# Designing an antibody against a DUF4258 protein

The target is a DUF4258 domain-containing protein from Planctomycetales.

Target sequence: MQVIWNYEPGENVAHIEEHGLTVEDVEFVLENYESEGISHSSHRPCVFGYTPDQVYIIVVYDPIDENTVYPITAYEVAEP

Starting antibody Fv, with heavy and light chains each numbered sequentially: VH: EVQLVESGGGLIQPGGSLRLSCAASGLTVSRYGMSWVRQAPGKGLEWVSVLWNLDNPGYAGSVKGRFTISRDNSKNTLYLQMNSLRAEDTAVYYCARNSVMKGMEVWGQGTTVTVSS VL: DIQMTQSPSSLSASVGDRVTITCRASQSVSFYLNWYQQKPGKAPKLLIYAAKILQSGVPSRFSGSGSGTDFTLTISSLQPEDFATYYCQQSHNYIGPTFGPGTKVDIK

Predicted structure:
């Protein structure tokens, strides 16, 4: 799976870093998620899983093609 | 092994109600999108309803307002409550697991609903 | 709902023939197009997802192409087990994934 990151201010890397997450955390969850859904607010697909440090997060993303995604945001959520 | 087993079909009069069940094993219904798809005798596949893990239901226009999709996570079971049934609802009803990227990989064998006076 | 159409509605072919089935969506579905095979009395089986990716265990004689609104399923050399009905389905609308009407492939 390829993940697209934009390091410009106000873009997706900045959004995940605002929540105390790294690009590595998000990539790990995208590859090792436990469940998937559709975000109520954005109508985008999302995945749920644990970071390597065992923080349970949501990752909201846009699929670009069958093997490429663009993460929109990610943040910690309550465990199910 | 992943399995979906539908039940609850039968013969019902127009205007009646039925609840279909889809019991899952080898997968957790709350973790994926789950759909109902029906097929009238001699006809093609018709998507009926979908439910995602955040309780985001979708309904085909032909059933909206009459059918309700739901799940019971403790029983690992998906439901379709069908009210105000019509003759055109006569079909085999399948449940299927939806994936965002892969469509419907896993299907049950179906349960038959016949709406007839 | 996104409306899906297929062409032809049915066809007759011989073993070894190249078979082409087309699918059209009423609006762009990007790459979110899946193909299913169904035999009488059986549940559908996923063949192709993301317009062109073969599901695990599907023979390489099946291929998919297209994007946006126009899609094609091709069987390069028809085998006896390929006589079935084929459905396209869009999954671009995550809460409204609709099917095409189907194409029946019969023995000639």
């Amino acid at each position: 799976m390829q993940v697209i990151w934009n390091y410009e201010p106000g873009e997706n890397v900045a959004h995940i870093e605002e929540h105390g997450l790294t690009v590595e955390d998000v990539e790990f969850v995208l590859e090792n998620y436990e469940s998937e859904g559709i975000s109520h607010s954005s109508h985008r697909p999302c995945v749920f899983g644990y970071t390597p440090d065992q923080v349970y997060i949501i990752v909201v993303y846009d699929p670009i093609d069958e093997n490429t995604v663009y993460p929109i945001t990610a943040y910690e959520v309550a465990e199910p | 092994e992943v399995q979906l087993v539908e039940s609850g079909g039968g013969l019902i009069q127009p205007g009646g109600s039925l609840r279909l069940s889809c019991a899952a094993s080898g997968l957790t219904v709350s973790r994926y999108g789950m759909s109902w798809v029906r097929q009238a005798p001699g006809k093609g596949l018709e998507w009926v309803s979908v439910l995602w893990n955040l309780d985001n239901p979708g309904y085909a226009g032909s059933v909206k307002g009459r059918f309700t999709i739901s799940r019971d996570n403790s029983k690992n079971t998906l439901y379709l409550q069908m009210n105000s049934l019509r003759a055109e609802d006569t079909a085999v009803y399948y449940c299927a697991r939806n994936s965002v990227m892969k469509g419907m990989e896993v299907w049950g064998q179906g349960t038959t609903v016949t709406v007839s006076s | 709902d996104i409306q899906m159409t297929q062409s032809p509605s049915s066809l007759s072919a011989s073993v070894g023939d190249r078979v082409t089935i087309t699918c059209r969506a009423s609006q762009s579905v990007s790459f979110y197009l899946n193909w299913y095979q169904q035999k009488p009395g059986k549940a559908p089986k996923l063949l192709i997802y993301a317009a062109k990716i073969l599901q695990s265990g599907v023979p390489s004689r099946f291929s998919g192409s297209g994007s946006g609104t126009d899609f094609t399923l091709t069987i390069s050399s028809l085998q006896p087990e390929d006589f079935a009905t084929y459905y396209c389905q869009q999954s671009h609308n995550y809460i409204g994934p609709t099917f095409g009407p189907g194409t029946k492939v019969d023995i000639k």

Every verdict on binding here, like every structure, comes from a computed prediction rather than a measurement.

1. What does heavy Tyr32Arg do alongside light Phe31Leu/Ile53Leu? Heavy Tyr32 grazes target Glu36, light Phe31 lies along target Pro63 through Glu66, and light Ile53 rests against that same Glu66. The mutant is predicted to impair binding, so the starting design remains the incumbent. No reliable pose emerges to show which substitution is responsible.

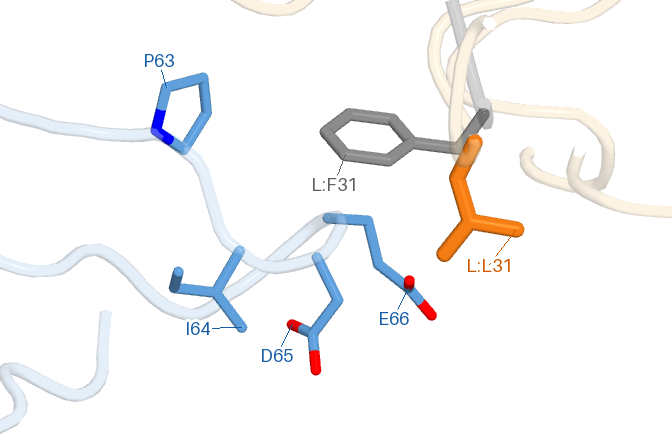
Light Phe31Leu beside target Pro63 through Glu66, with the old side chain gray, the new one orange and target residues blue. Here and below, any dashes link polar atoms that lie close in one sampled model; the text follows the consensus of the predictions, so the two can differ.

2. How does heavy Ser99Tyr fare with light Phe31Arg/Ile53Tyr? The same two light positions change, along with a serine that only brushes target Glu36. Predicted binding is about the same, and the incumbent stays. Light Arg31 finds no steady partner, but light Tyr53 hydrogen-bonds to target Glu66 and light Tyr32 to the backbone of target Pro63, so gains may offset the loss.

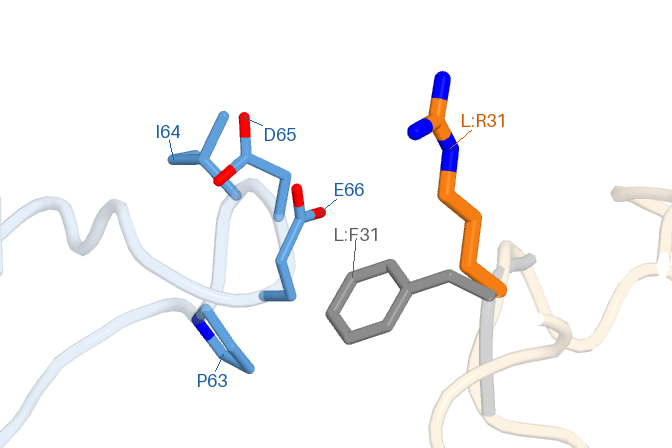
Light Phe31Arg beside target Pro63 through Glu66.

3. What about heavy Tyr32Phe with light Phe31Gly/Tyr94Ile? Heavy Tyr32 sits near target Glu36, light Phe31 covers the target's Pro63 stretch, and light Tyr94 meets target Ile38 and Pro45. This combination is predicted to impair binding severely. It cannot be placed confidently, though removing two aromatic rings plausibly costs hydrophobic contact.

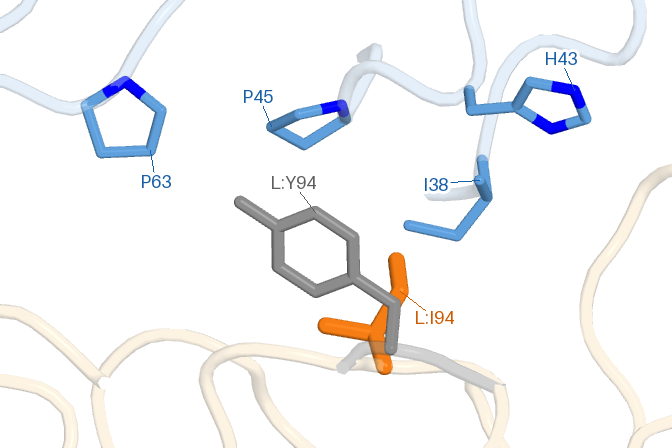
Light Tyr94Ile, overlaid on the earlier pose, near target Ile38 and Pro45.

4. What follows from heavy Trp52Asp/Asn98Asp with light Tyr94Trp? Heavy Trp52 covers target Gly37 and Ile38, heavy Asn98 skims target Glu36, and light Tyr94 touches target Ile38 and Pro45. The prediction is sharply impaired binding, with no dependable pose. The target is acidic, so the new carboxylates may be repelled, and losing the heavy-chain tryptophan may also matter.

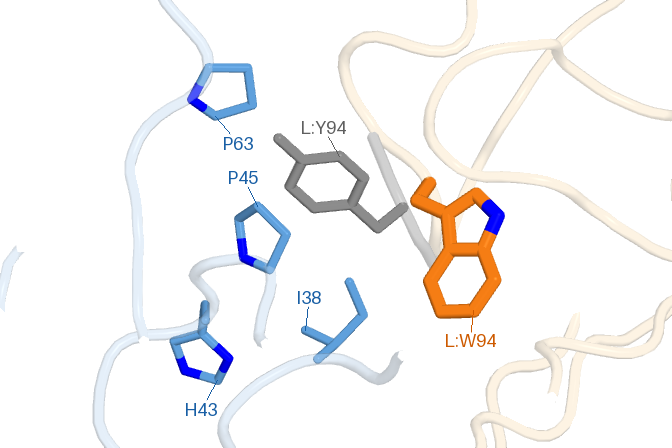
Light Tyr94Trp, overlaid on the earlier pose, near target Ile38 and Pro45.

5. What does light Phe31Leu do alone? The phenylalanine spans target Pro63, Ile64, Asp65 and Glu66. Replacing it is predicted to impair binding. The pose is uncertain, but a branched leucine may cover this stretch less well than a flat ring, which could also account for the first mutant's result.

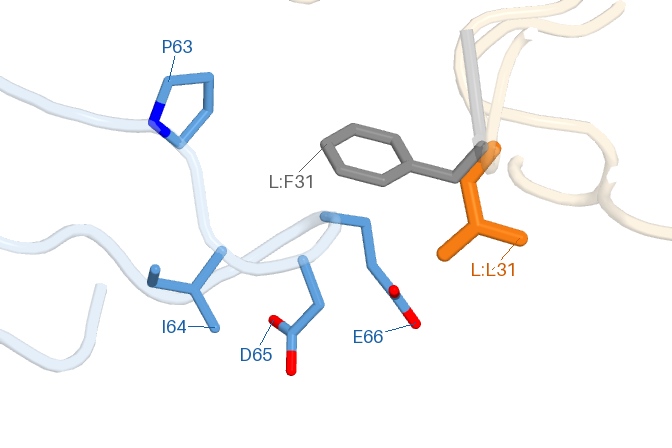
Light Phe31Leu beside target Pro63 through Glu66.

6. And heavy Ser99Arg alone? The short serine hardly reaches target Glu36. This substitution is predicted to improve binding greatly, and the mutant becomes the incumbent. The arginine lies against target Glu36, forms a salt bridge with it and hydrogen-bonds to target Tyr33, while heavy Tyr32 and Asn53 also settle against that glutamate. Length and positive charge probably both suit this acidic spot.

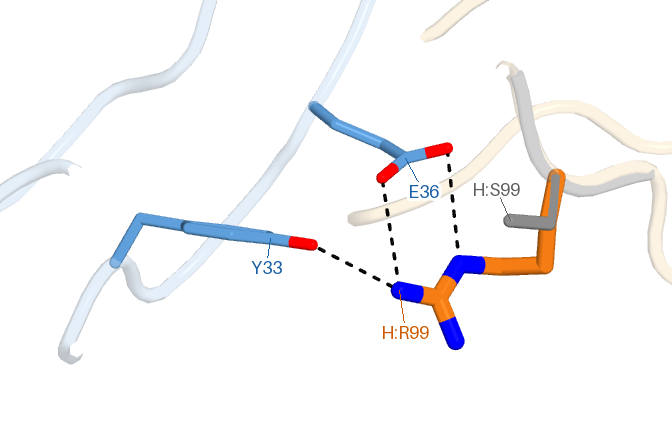
Heavy Ser99Arg with target Tyr33 and Glu36.

7. What happens with heavy Arg31Lys/Gly33Ser/Arg99Ser and light Phe31His? Heavy Arg31 touches target Ser35 and pairs its backbone with target Glu36, while heavy Gly33 has no steady contact. Heavy Arg99 holds the salt bridge, and light Phe31 covers the target's Pro63 stretch. Binding is predicted to be greatly impaired. Without a trustworthy pose the cause is unclear, although reversing the previous substitution is a natural suspect.

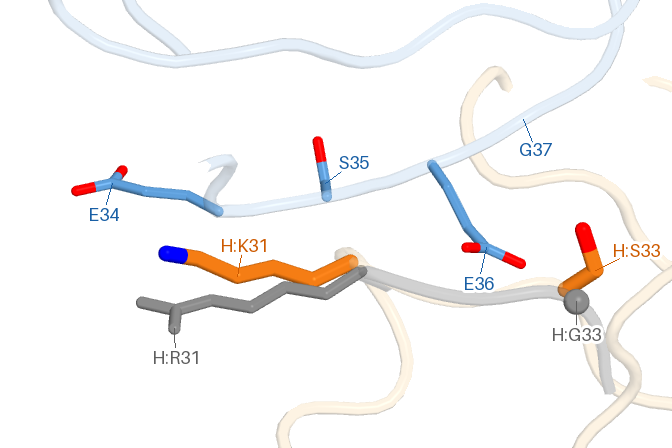
Heavy Arg31Lys/Gly33Ser, overlaid on the earlier pose, near target Glu34 through Gly37.

8. How does the second heavy-chain binding loop take Asn53Gln/Leu54Asn/Asn56Tyr? Heavy Asn53 touches target Glu36, heavy Leu54 meets target His40 and Phe48, and heavy Asn56 hydrogen-bonds to the backbone of target Ile38. The trio is predicted to impair binding badly. Heavy Gln53 shifts to target Phe48, heavy Asn54 takes over the bond to target Ile38, and heavy Tyr56 bonds to target His43. These contacts do not explain so large a loss.

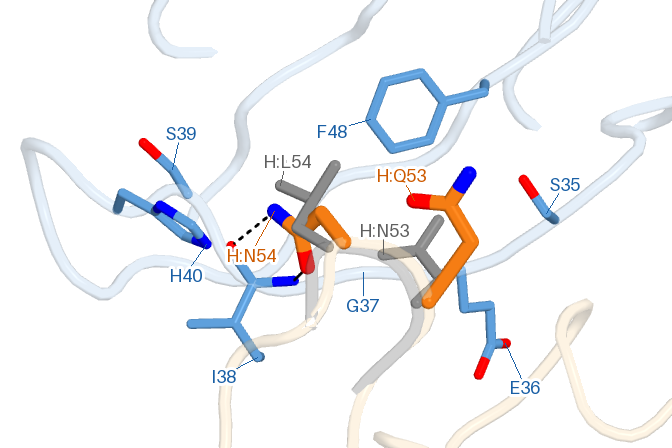
Heavy Asn53Gln/Leu54Asn with target Glu36, Ile38, His40 and Phe48.

9. Where does heavy Tyr32Phe/Asp55Ser/Arg99Val lead? Heavy Tyr32 and Arg99 both engage target Glu36, while heavy Asp55 grazes target His40. Predicted binding is essentially unchanged, so the incumbent stands. Valine gives up the salt bridge, but heavy Ser55 gains a backbone hydrogen bond with target Ile38, and heavy Arg31 bonds to the backbone of target Tyr33 and Glu34. These gains may compensate.

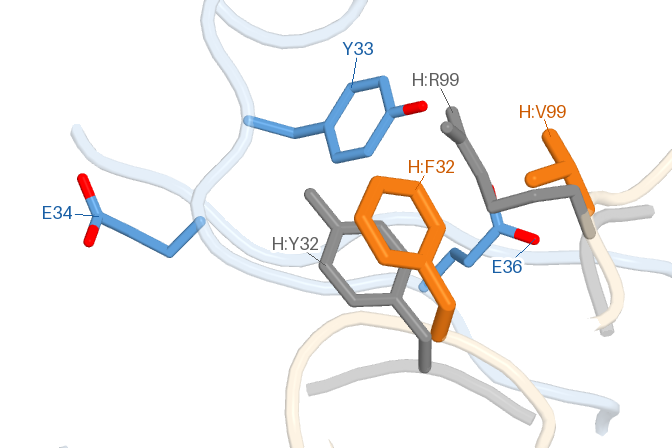
Heavy Tyr32Phe/Arg99Val with target Tyr33, Glu34 and Glu36.

10. What does heavy Tyr32His do by itself? The tyrosine rests against target Glu36. The swap is predicted to impair binding. Histidine hydrogen-bonds to that glutamate and touches target Tyr33, but heavy Val100 loses its backbone bond to target Glu36 and heavy Arg99 no longer lies against it. The new bond may come at its neighbors' expense.

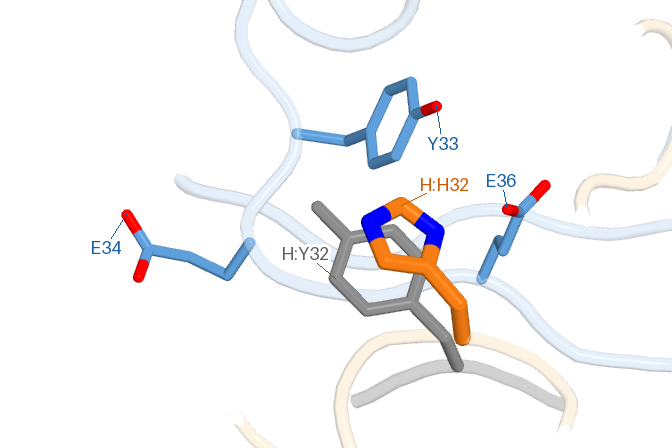
Heavy Tyr32His with target Tyr33, Glu34 and Glu36.

11. What comes of heavy Asp55Leu/Val100Tyr with light Ala50His/Lys52Ala? Heavy Asp55 brushes target His40, and heavy Val100 sits against target Glu36 and Pro45. Both light residues touch target Glu66, the lysine through a salt bridge. The mutant is predicted to impair binding drastically and has no convincing pose. Crowding by larger rings and loss of the charge pair are both possible causes.

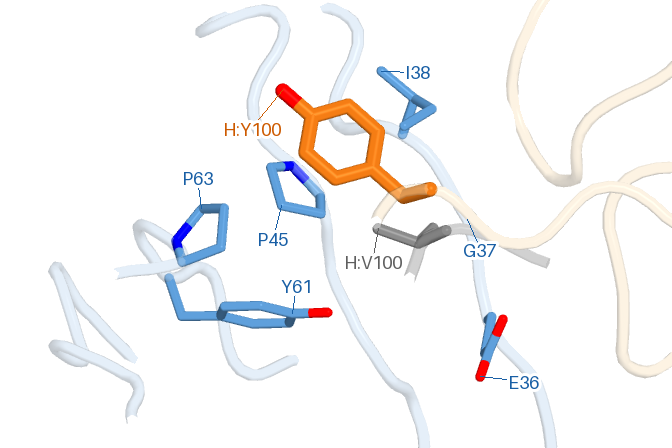
Heavy Val100Tyr among target Glu36, Pro45, Tyr61 and Pro63.

12. How does heavy Asn56Glu fare alone? The asparagine bonds to the backbone of target Ile38 and leans on target His40. Impaired binding is predicted. Glutamate scarcely reaches that histidine, and heavy Leu54 loses its hold on it too. Unlike an amide, a carboxylate cannot donate a hydrogen bond, which may unsettle this version of the loop.

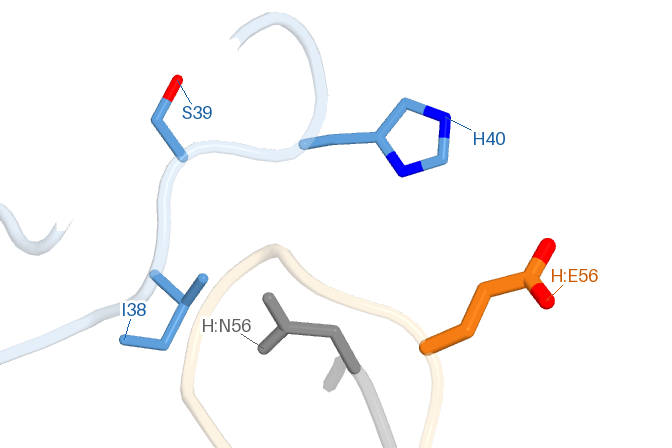
Heavy Asn56Glu with target Ile38, Ser39 and His40.

13. What about heavy Leu54Met with light Phe31Ile/Tyr94Glu? The leucine touches target His40 and Phe48, the phenylalanine target Pro63 through Glu66, and the tyrosine target Ile38 and Pro45. Together the substitutions are predicted to impair binding. Methionine keeps the leucine's contacts, whereas light Ile31 loses target Pro63 and Ile64, and light Glu94 loses target Pro45. That points tentatively to the missing rings, since aromatics stack well on prolines.

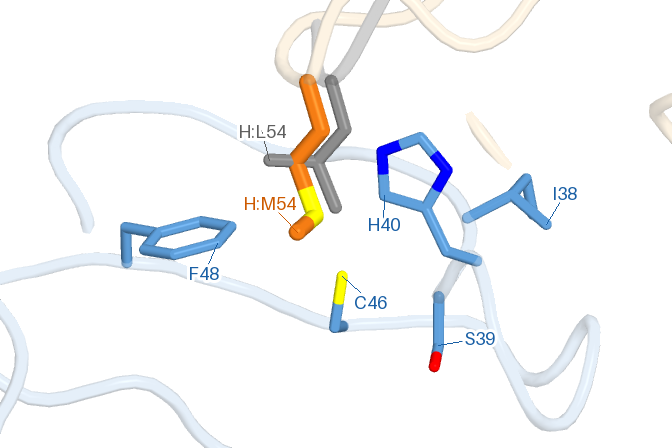
Heavy Leu54Met with target His40 and Phe48.

14. What if heavy Asn56Glu/Arg99Ser joins light Ile53Thr? The asparagine bonds to target Ile38, the arginine to target Tyr33 and Glu36, and the isoleucine touches target Glu66. This set is predicted to impair binding steeply. Heavy Glu56 keeps only contact with target His40, while the serine and threonine merely graze their glutamates. Losses at separate sites probably add up.

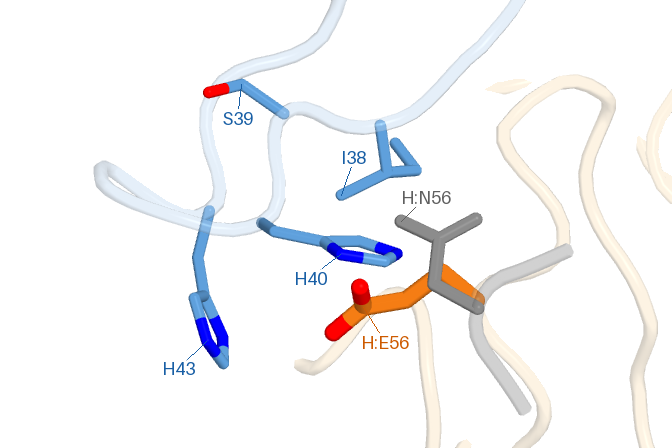
Heavy Asn56Glu with target Ile38, His40 and His43.

15. What does heavy Arg31Lys/Asn53Gly/Leu54Asn bring? The arginine touches target Ser35, the asparagine target Glu36, and the leucine target His40 and Phe48. Predicted to improve binding, this mutant becomes the incumbent. Heavy Lys31 meets target Tyr33, heavy Gly53 pairs backbone to backbone with target Glu36, and heavy Asn54 bonds to the backbone of target Ile38 while touching target Gly37 and Phe48. Heavy Asn54 also appears in the eighth mutant, beside glutamine, so glycine may let the loop approach the strand more closely, though no mutant isolates this.

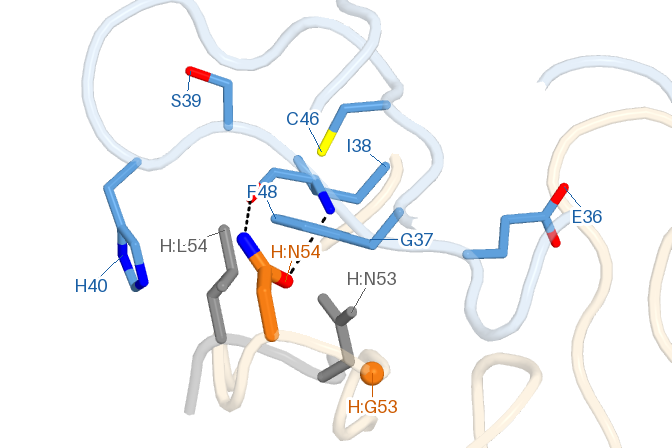
Heavy Asn53Gly/Leu54Asn with target Glu36, Gly37, Ile38 and Phe48.

16. How does heavy Tyr32His/Asn56Glu do with light Tyr32Phe/Ile53Val? Heavy Tyr32 now touches target Tyr33 and Glu36, and heavy Asn56 target Ile38 and His40. The light residues meet target Pro63 and Glu66, respectively. The combination is predicted to improve binding and takes over as incumbent. Heavy His32 hydrogen-bonds to target Tyr33 and heavy Glu56 to target His40, and the light contacts persist, although heavy Arg99 loses its salt bridge. Each heavy substitution is unfavorable alone in the earlier incumbent, so the remodelled loop or the accompanying substitutions probably change what fits.

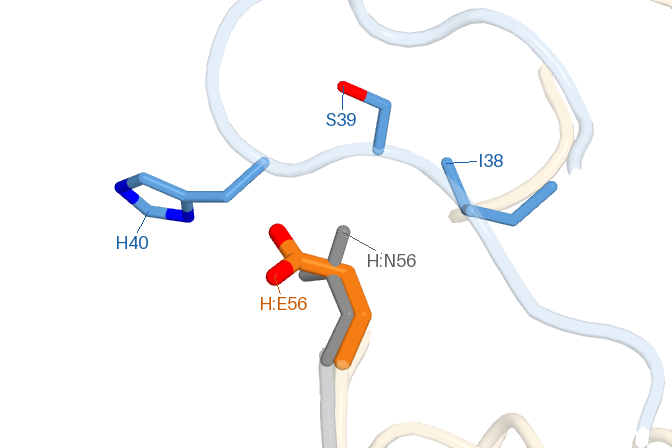
Heavy Asn56Glu with target Ile38, Ser39 and His40.

17. What does heavy Asn54Asp change? The asparagine touches target Gly37 and Phe48 and bonds to the backbone of target Ile38. Aspartate is predicted to impair binding, leaving the incumbent in place. The contacts stay the same and offer no explanation, but a negative charge may be costly to bury beside a phenylalanine on an acidic target.

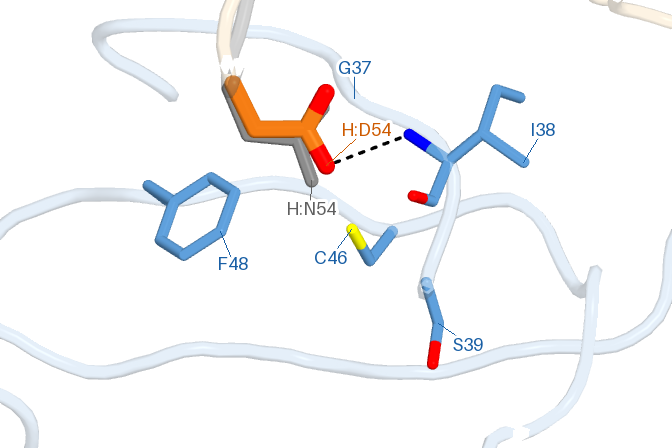
Heavy Asn54Asp with target Gly37, Ile38 and Phe48.

The best design overall is the sixteenth mutant, with a confidently modelled interface and far better predicted binding than the start. It carries heavy Arg31Lys/Tyr32His/Asn53Gly/Leu54Asn/Asn56Glu/Ser99Arg and light Tyr32Phe/Ile53Val.

Final sequence: VH: EVQLVESGGGLIQPGGSLRLSCAASGLTVSKHGMSWVRQAPGKGLEWVSVLWGNDEPGYAGSVKGRFTISRDNSKNTLYLQMNSLRAEDTAVYYCARNRVMKGMEVWGQGTTVTVSS VL: DIQMTQSPSSLSASVGDRVTITCRASQSVSFFLNWYQQKPGKAPKLLIYAAKVLQSGVPSRFSGSGSGTDFTLTISSLQPEDFATYYCQQSHNYIGPTFGPGTKVDIK

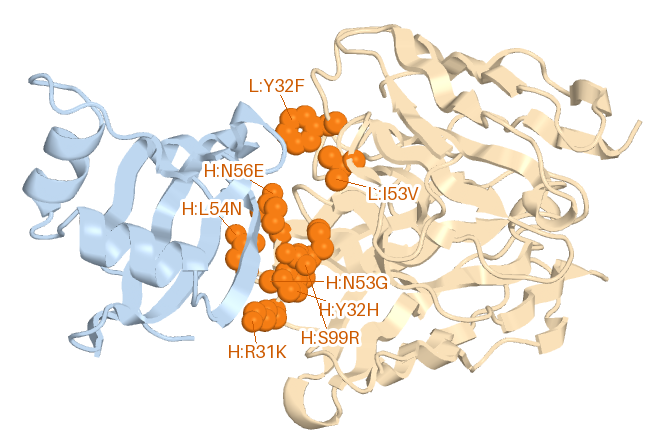
The whole final complex, with the target pale blue, the binder pale orange and side chains that differ from the start as orange spheres.

So what does this target want? Along its Glu36 to Ile38 strand, the predictions favor hydrogen bonds to the backbone, supplied by heavy Lys31, Gly53 and a neutral Asn54, with heavy Trp52 lying across the strand. Polar heavy His32 and Glu56 reach target Tyr33 and His40 at either end, but are favored only in combination with other substitutions. At heavy 99, arginine is strongly preferred to serine, although its salt bridge does not persist and valine is tolerated in one combination.

Around target Pro45 and Pro63, the predictions favor hydrophobic cover: aromatic rings at light 31, 32 and 94, supported by heavy Val100 and Met101, with the small light Ala50 and Val53 against target Glu66. They argue against aspartate at heavy 54 and leucine at light 31. Less directly, because the evidence comes from combined substitutions, they also discourage removing the rings at heavy 52 or light 94 and adding bulk at heavy 100 or light 50.